# Minibinder substitutions against a bacterial AMP-binding enzyme domain

Our target is a bacterial AMP-binding enzyme C-terminal domain-containing protein.

Target sequence: MPAVVAKPDEKWGEVPCAFIEMVKDKPVSEKELIDFCKETLAGFKVPKKVVFCDLPKTSTGKIQKFELRKQV

Starting binder: GYDDLEDRVDRLAGDPARDGHPRHLAAAIMFQTNFNDLLRRLGRSDDPALNRRLIRETAREIARIFRRFLPPRLARRAVREMRAIFRELARRQ

Folding the sequences together gives this model.
Amino acid sequence: MPAVVAKPDEKWGEVPCAFIEMVKDKPVSEKELIDFCKETLAGFKVPKKVVFCDLPKTSTGKIQKFELRKQV
Amino acid sequence: GYDDLEDRVDRLAGDPARDGHPRHLAAAIMFQTNFNDLLRRLGRSDDPALNRRLIRETAREIARIFRRFLPPRLARRAVREMRAIFRELARRQ
């Protein structure tokens, strides 16, 4: 399950940071995901960083992106 | 704001990402990235015609991503659900 938030950046103003919750082992690398994004997205939209972690959620399963923005 | 639509987008993105397949994860990431960029651009514009055009163009790009990176049945479902969200976004302009 992914959640993408904006991270402040001195050069670009803001850059994407992707947080990913995996159910089991991580069968995918940060590099592989970034490479797929580069196939389609303009460079400034390609995630600067991919973080594998548990995502903060409410009791109803809503992703709390505010908490993620505190980490960037 | 658009908090309710952002929640719908995040829930939709979770569906193709569920199996952890790298291409499906990438599609979900690119969907959320394009939606976030769309909301930022809408926040800088009060022109309804321009805003609806931006929404349509973004929906087409996301549909291309879903069709390229997801299996056909999953892509069709994701596109249908994404378009329902984007129609409501367009209605609010």
């Amino acid at each position: 399950m992914p959640a993408v938030v904006a991270k402040p950046d001195e050069k670009w103003g803001e850059v994407p940071c992707a947080f990913i919750e995996m159910v089991k082992d991580k069968p995918v690398s940060e590099k592989e995901l970034i490479d797929f994004c580069k196939e389609t997205l303009a460079g400034f939209k390609v995630p600067k960083k991919v973080v594998f972690c548990d995502l903060p959620k409410t009791s109803t399963g809503k992703i709390q992106k505010f908490e993620l923005r505190k980490q960037v | 704001g658009y908090d309710d639509l952002e929640d719908r987008v995040d829930r939709l993105a979770g569906d193709p990402a569920r199996d952890g397949h790298p291409r499906h994860l990438a599609a979900a990431i690119m969907f959320q990235t394009n939606f976030n960029d769309l909301l930022r651009r809408l926040g800088r514009s009060d022109d309804p015609a321009l805003n609806r055009r931006l929404i349509r163009e973004t929906a087409r790009e996301i549909a291309r991503i879903f069709r390229r990176f997801l299996p056909p049945r999953l892509a069709r479902r994701a596109v249908r659900e994404m378009r329902a969200i984007f129609r409501e976004l367009a209605r609010r302009q």

Every structure and binding effect here is predicted by computation, and none is measured in a laboratory.

Round 1. We begin with Arg23→Leu in binder helix 2, which is predicted to be damaging. Both side chains lie against the target's Phe36, but elsewhere the binder loses touch with target Met22 and Ile20. Leucine ought to suit an aromatic neighbor, so the local contact does not explain the setback. The starting design remains the incumbent.

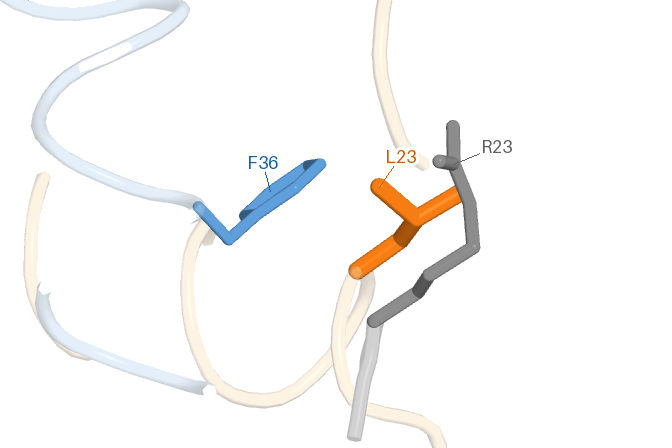
Arg23→Leu beside target Phe36, with the old side chain gray, the new one orange and target residues blue. Here and below, any dashes link polar atoms that lie close in one sampled model; the text goes by what most predictions agree on, which may be fewer bonds.

Round 2. Pro22→Lys, early in helix 2, is predicted to be very harmful. Proline rests on target Val28 and Glu32; lysine keeps Val28 and forms a salt bridge with Glu32. Attractive as that looks, proline's rigid ring may matter more for setting up the helix. Proline stays.

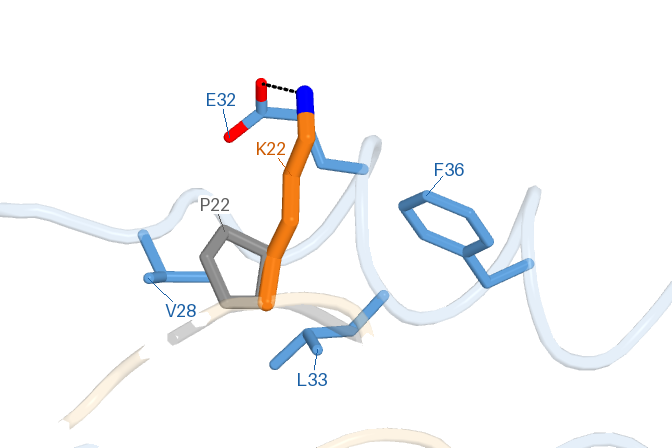
Pro22→Lys with target Val28, Glu32, Leu33 and Phe36.

Round 3. Asp10→Ile + Ala28→Val, in helices 1 and 2, is predicted to be damaging. Binder position 10 trades its salt bridge with target Lys65 for nonpolar contact with Met1, Ile63 and Lys65, while position 28 stays against target Pro2. We cannot divide the blame from this pair alone, and neither substitution is kept.

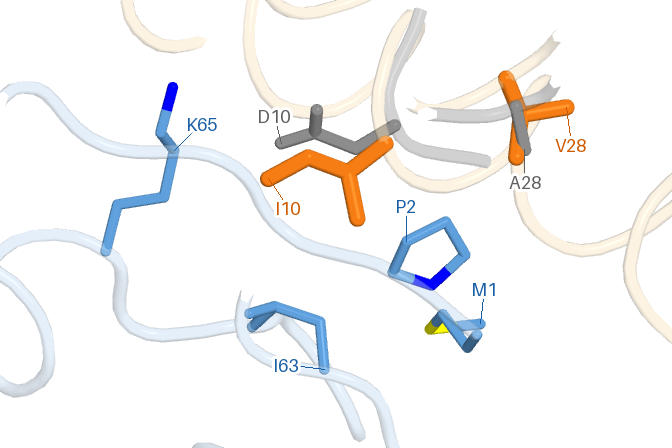
Asp10→Ile + Ala28→Val with target Met1, Pro2, Ile63 and Lys65.

Round 4. For Arg23→Phe, the prediction is harmful. The ring meets target Phe36, as arginine does, but the binder loses its Met22 contact and the salt bridge from its Asp37 to target Lys45. With leucine also falling short, arginine's charge or reach may matter here, and we retain it.

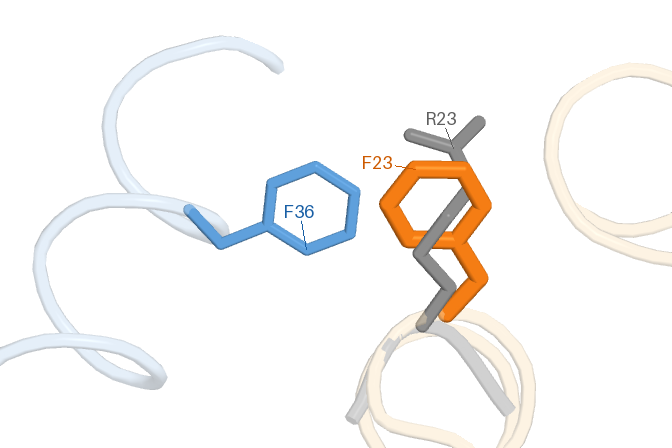
Arg23→Phe beside target Phe36.

Round 5. Ile65→Phe, in binder helix 3, is predicted to be severely damaging. Isoleucine sits against target Thr40, whereas phenylalanine reaches Leu41. Contacts with target Ile20 and Arg69 also disappear, suggesting that the larger ring unsettles the fit more widely. The incumbent stands.

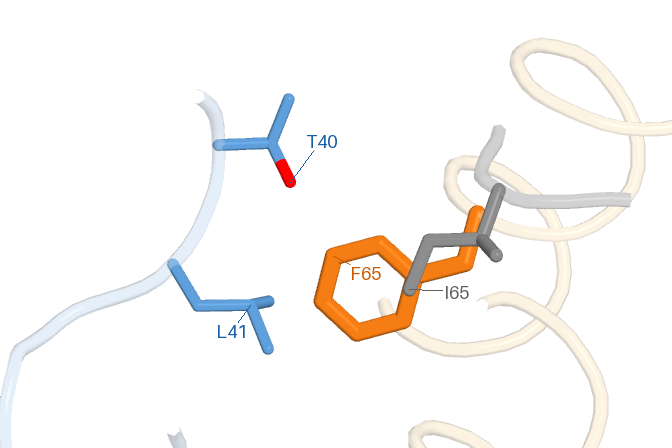
Ile65→Phe with target Thr40 and Leu41.

Round 6. Pro22→Lys + Thr33→Glu, both in helix 2, is predicted to be very harmful. In the incumbent, these positions meet target Val28 and Glu32, and Lys45, respectively. The variant has no reliably modelled placement, so we cannot read its contacts. Lysine alone already fares badly, leaving glutamate's effect unknown, and both are dropped.

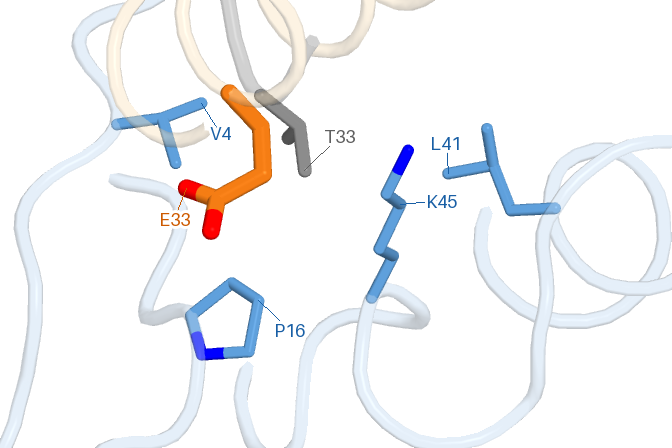
Thr33→Glu, with the variant overlaid on the earlier design's pose, near target Val4, Pro16, Leu41 and Lys45.

Round 7. A heavily damaging result is predicted for Ala26→Glu in helix 2. Alanine tucks against target Phe36. Glutamate adds contact with Cys37 and a hydrogen bond to Thr40, but neighboring binder residues let go of target Glu32, Met22 and Ile20. This largely nonpolar spot probably has little room for a long, charged side chain, so alanine remains.

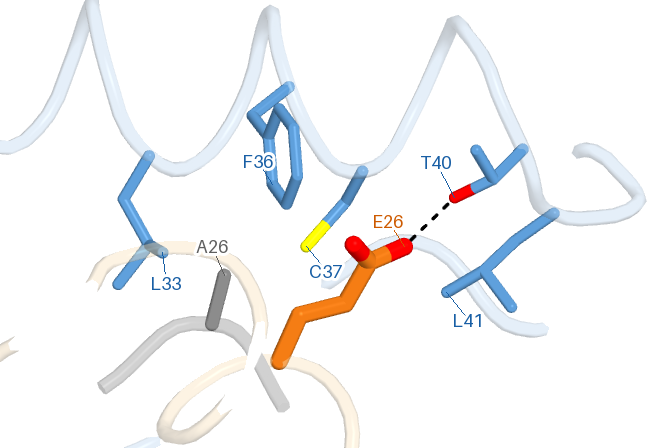
Ala26→Glu among target Leu33, Phe36, Cys37, Thr40 and Leu41.

Round 8. Asp10→Gln + Ala26→Val is predicted to be very harmful. Glutamine gives up the salt bridge to target Lys65, instead touching Met1, Ala3 and Ile63 and hydrogen-bonding to the Pro2 backbone. Valine adds target Leu41 to alanine's Phe36 contact, while binder Glu6 loses its salt bridges. Lost charge pairing, crowding or both could be responsible. The incumbent is unchanged.

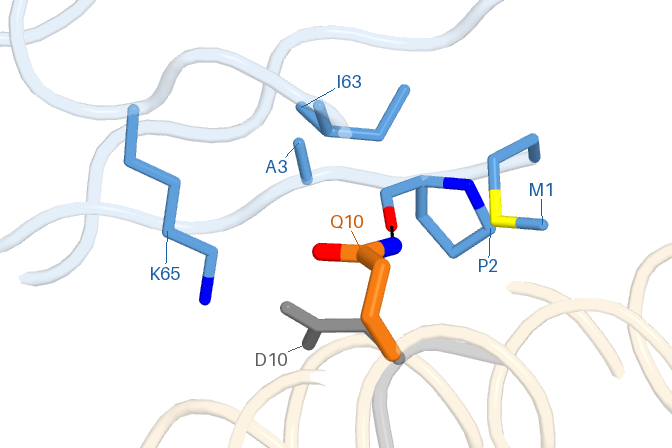
Asp10→Gln with target Met1, Pro2, Ala3, Ile63 and Lys65.

Round 9. Now Ala28→Val comes alone, and it is predicted to be damaging. Like alanine, valine touches target Pro2, and no contact is lost, so the contacts offer no explanation. Valine's branched side chain is less comfortable in a helix, which may contribute. It could also account for some of round 3's decline, and we keep alanine.

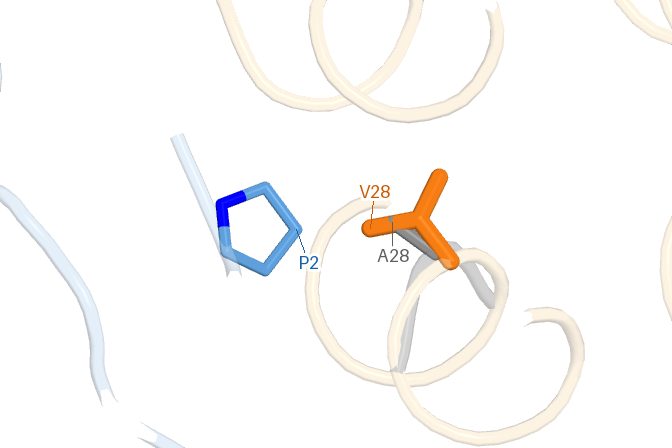
Ala28→Val beside target Pro2.

Round 10. Glu6→Asp + Arg18→Ala, both in helix 1, is predicted to be advantageous. Glutamate pairs with target Lys65 and Arg69; the shorter aspartate keeps only Lys65. Arginine has no lasting target contact, and alanine merely grazes Val23. These contacts do not explain the gain, and neither substitution can claim it alone. Both enter the new incumbent.

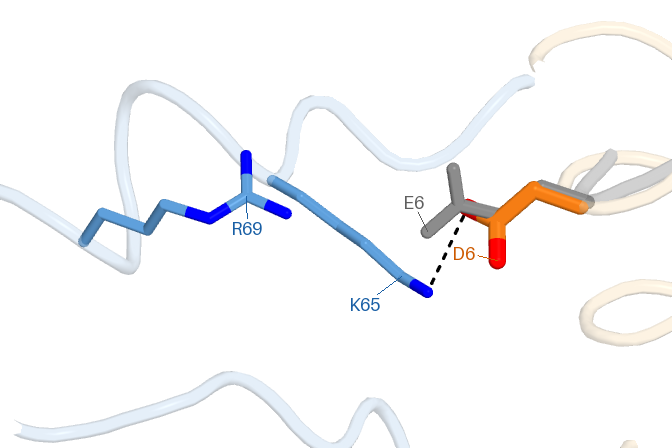
Glu6→Asp with target Lys65 and Arg69.

Round 11. The prediction for Asp10→Ser is strongly harmful. Aspartate's salt bridge to target Lys65 gives way to only a glancing approach to Met1 and Lys65. This time position 10 changes by itself, and the result suggests that the negative charge matters, consistent with the isoleucine and glutamine variants. Aspartate stays.

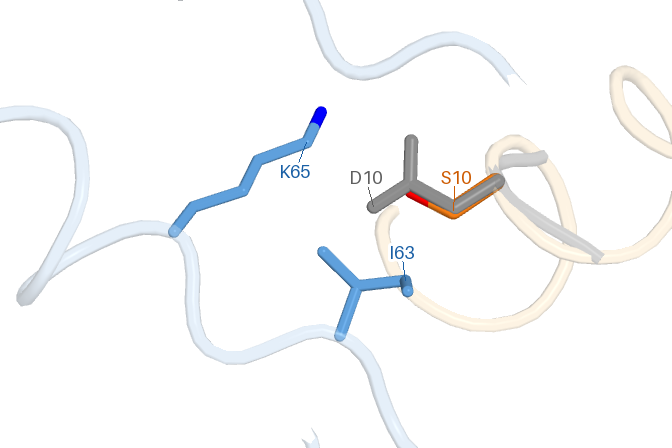
Asp10→Ser with target Ile63 and Lys65.

Round 12. Next door in helix 1, Arg11→Phe is predicted to be severely damaging. Arginine hydrogen-bonds to the backbone of target Thr60, in a loop. Phenylalanine cannot donate that bond and finds no stable partner, and binder Asp10 loses its salt bridge too. Arginine probably helps hold this helix in place, and we retain it.

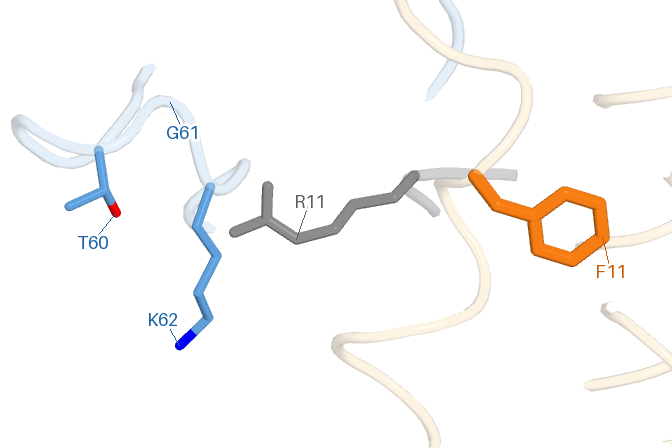
Arg11→Phe near target Thr60, Gly61 and Lys62.

Round 13. Gly20→Glu, in the binder loop between helices 1 and 2, is predicted to be helpful. Glycine only brushes target Val23, Lys26 and Val28. Glutamate lies along target Met22, Val23 and Lys24 and hydrogen-bonds to the backbone of the latter two. Its carboxylate suits exposed backbone NH groups, plausibly fastening one loop to the other. Binder Leu25 meanwhile shifts from target Pro2 and Ile20 to Met22 and Val28. This variant becomes the incumbent.

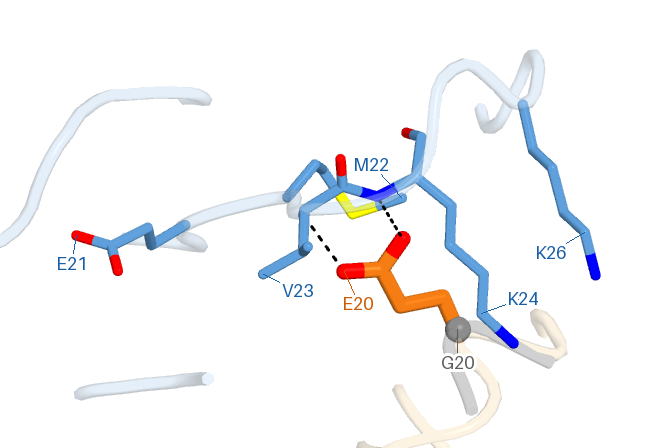
Gly20→Glu along target Glu21, Met22, Val23, Lys24 and Lys26.

Round 14. Pro16→Ile, in binder helix 1, is predicted to be tolerated, with essentially no change. Neither side chain makes sustained contact with the target, which probably explains the indifference. The incumbent keeps its proline.

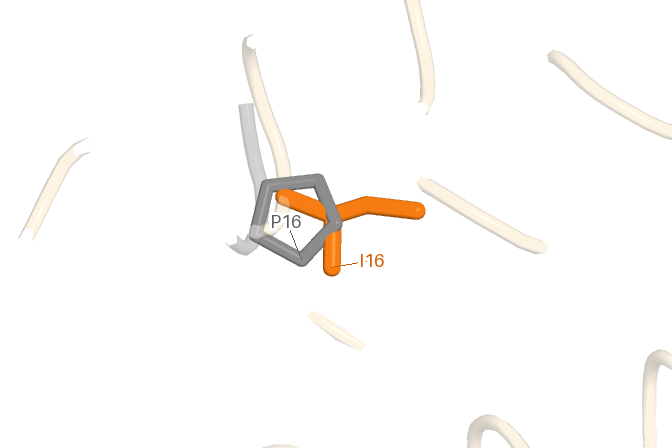
Pro16→Ile, with no target residue close enough to be drawn.

Round 15. Asp19→Gln, in the binder loop, is predicted to be harmless but no improvement. A backbone hydrogen bond to target Lys24 is replaced by a bond to the backbone of target Met1. Binder Glu20 releases target Met22 and Val23 but gains a backbone bond to Lys26. The exchanges seem to balance, and we leave Asp19 in place.

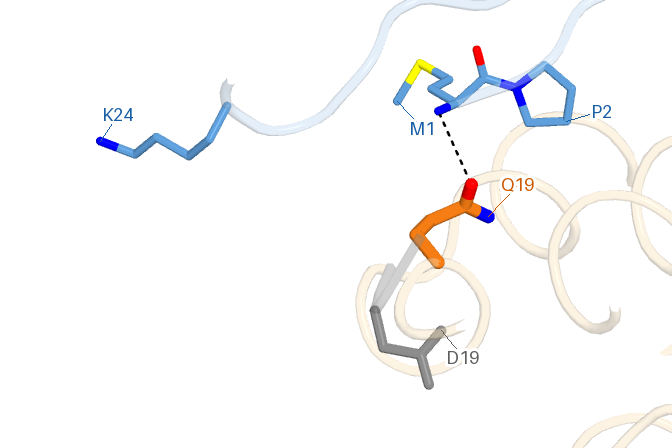
Asp19→Gln with target Met1, Pro2 and Lys24.

Round 16. An advantageous effect is predicted for Thr33→Val in helix 2. In the incumbent, threonine touches target Pro16 and Lys45; valine keeps both and adds Val4. Replacing a hydroxyl with a methyl preserves the shape while probably suiting these nonpolar surfaces better, including the hydrocarbon stem of lysine. Valine joins the incumbent.

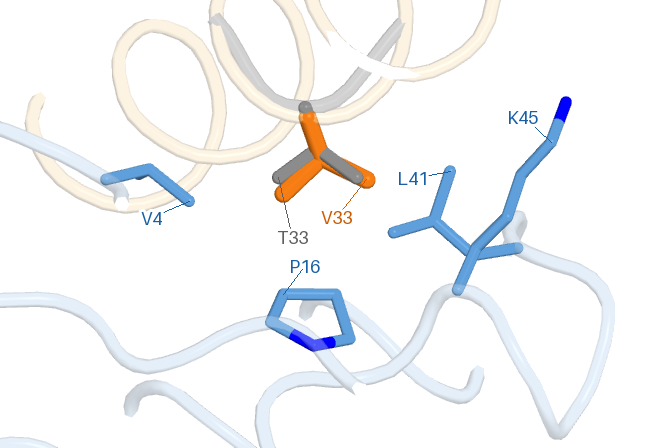
Thr33→Val among target Val4, Pro16, Leu41 and Lys45.

Round 17. Glu20→Asp is predicted to be tolerated, performing about as well as the incumbent. Aspartate preserves glutamate's hold on target Met22, Val23 and Lys24, adding contact with Lys26 and a bond to the Asp25 backbone. The extra contacts bring no clear benefit, suggesting that either carboxylate serves. Glutamate stays.

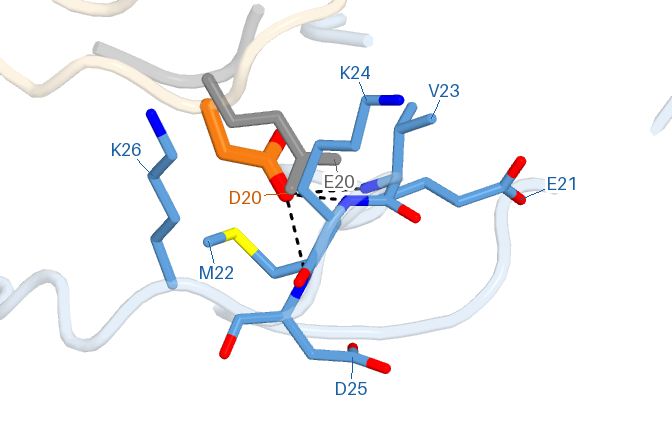
Glu20→Asp along the target stretch from Glu21 to Lys26.

The best design overall is the incumbent from round 16, carrying Glu6→Asp + Arg18→Ala + Gly20→Glu + Thr33→Val. It is predicted to be far better than the start, and its interface is modelled with confidence.

Final binder: GYDDLDDRVDRLAGDPAADEHPRHLAAAIMFQVNFNDLLRRLGRSDDPALNRRLIRETAREIARIFRRFLPPRLARRAVREMRAIFRELARRQ

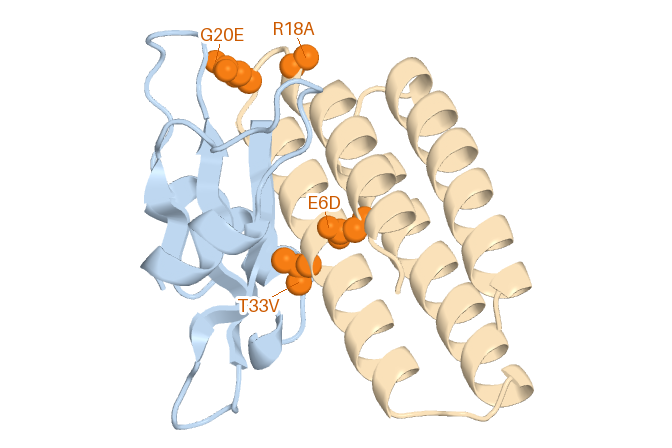
The whole final complex, with the target pale blue, the binder pale orange and side chains that differ from the start as orange spheres.

So what does this target want? At the center, the predictions favor a closely fitted, nonpolar face on binder helix 2: small Ala26 against target Phe36, and Val33 against target Val4, Pro16 and Lys45. Binder Leu25, Ile29 and Met30 fill out that face, although they are never substituted here. The models also prefer binder Pro22 beside target Glu32, Arg23 over target Phe36, a small Ala28, and Ile65 against target Thr40.

Around that center, the predictions favor specific polar partners. Binder positions 6 and 10 offer acids to target Lys65, with the stronger evidence for Asp10. Binder Arg11 donates a hydrogen bond to the target's Thr60 backbone, and either acid at binder position 20 engages the backbone of target Val23 and Lys24. Untested pairings from binder Asn34 and Asp37 to target Lys45, and from binder Arg68 to target Glu39, also persist. Binder positions 16 and 19 appear more forgiving.

The predictions argue against enlarging binder positions 26, 28 or 65, exchanging Pro22 for lysine, removing the charge at position 10, or making Arg11 or Arg23 hydrophobic. They favor side chains that match the local shape and chemistry while preserving the surrounding fit, since an extra contact alone often brings no predicted gain.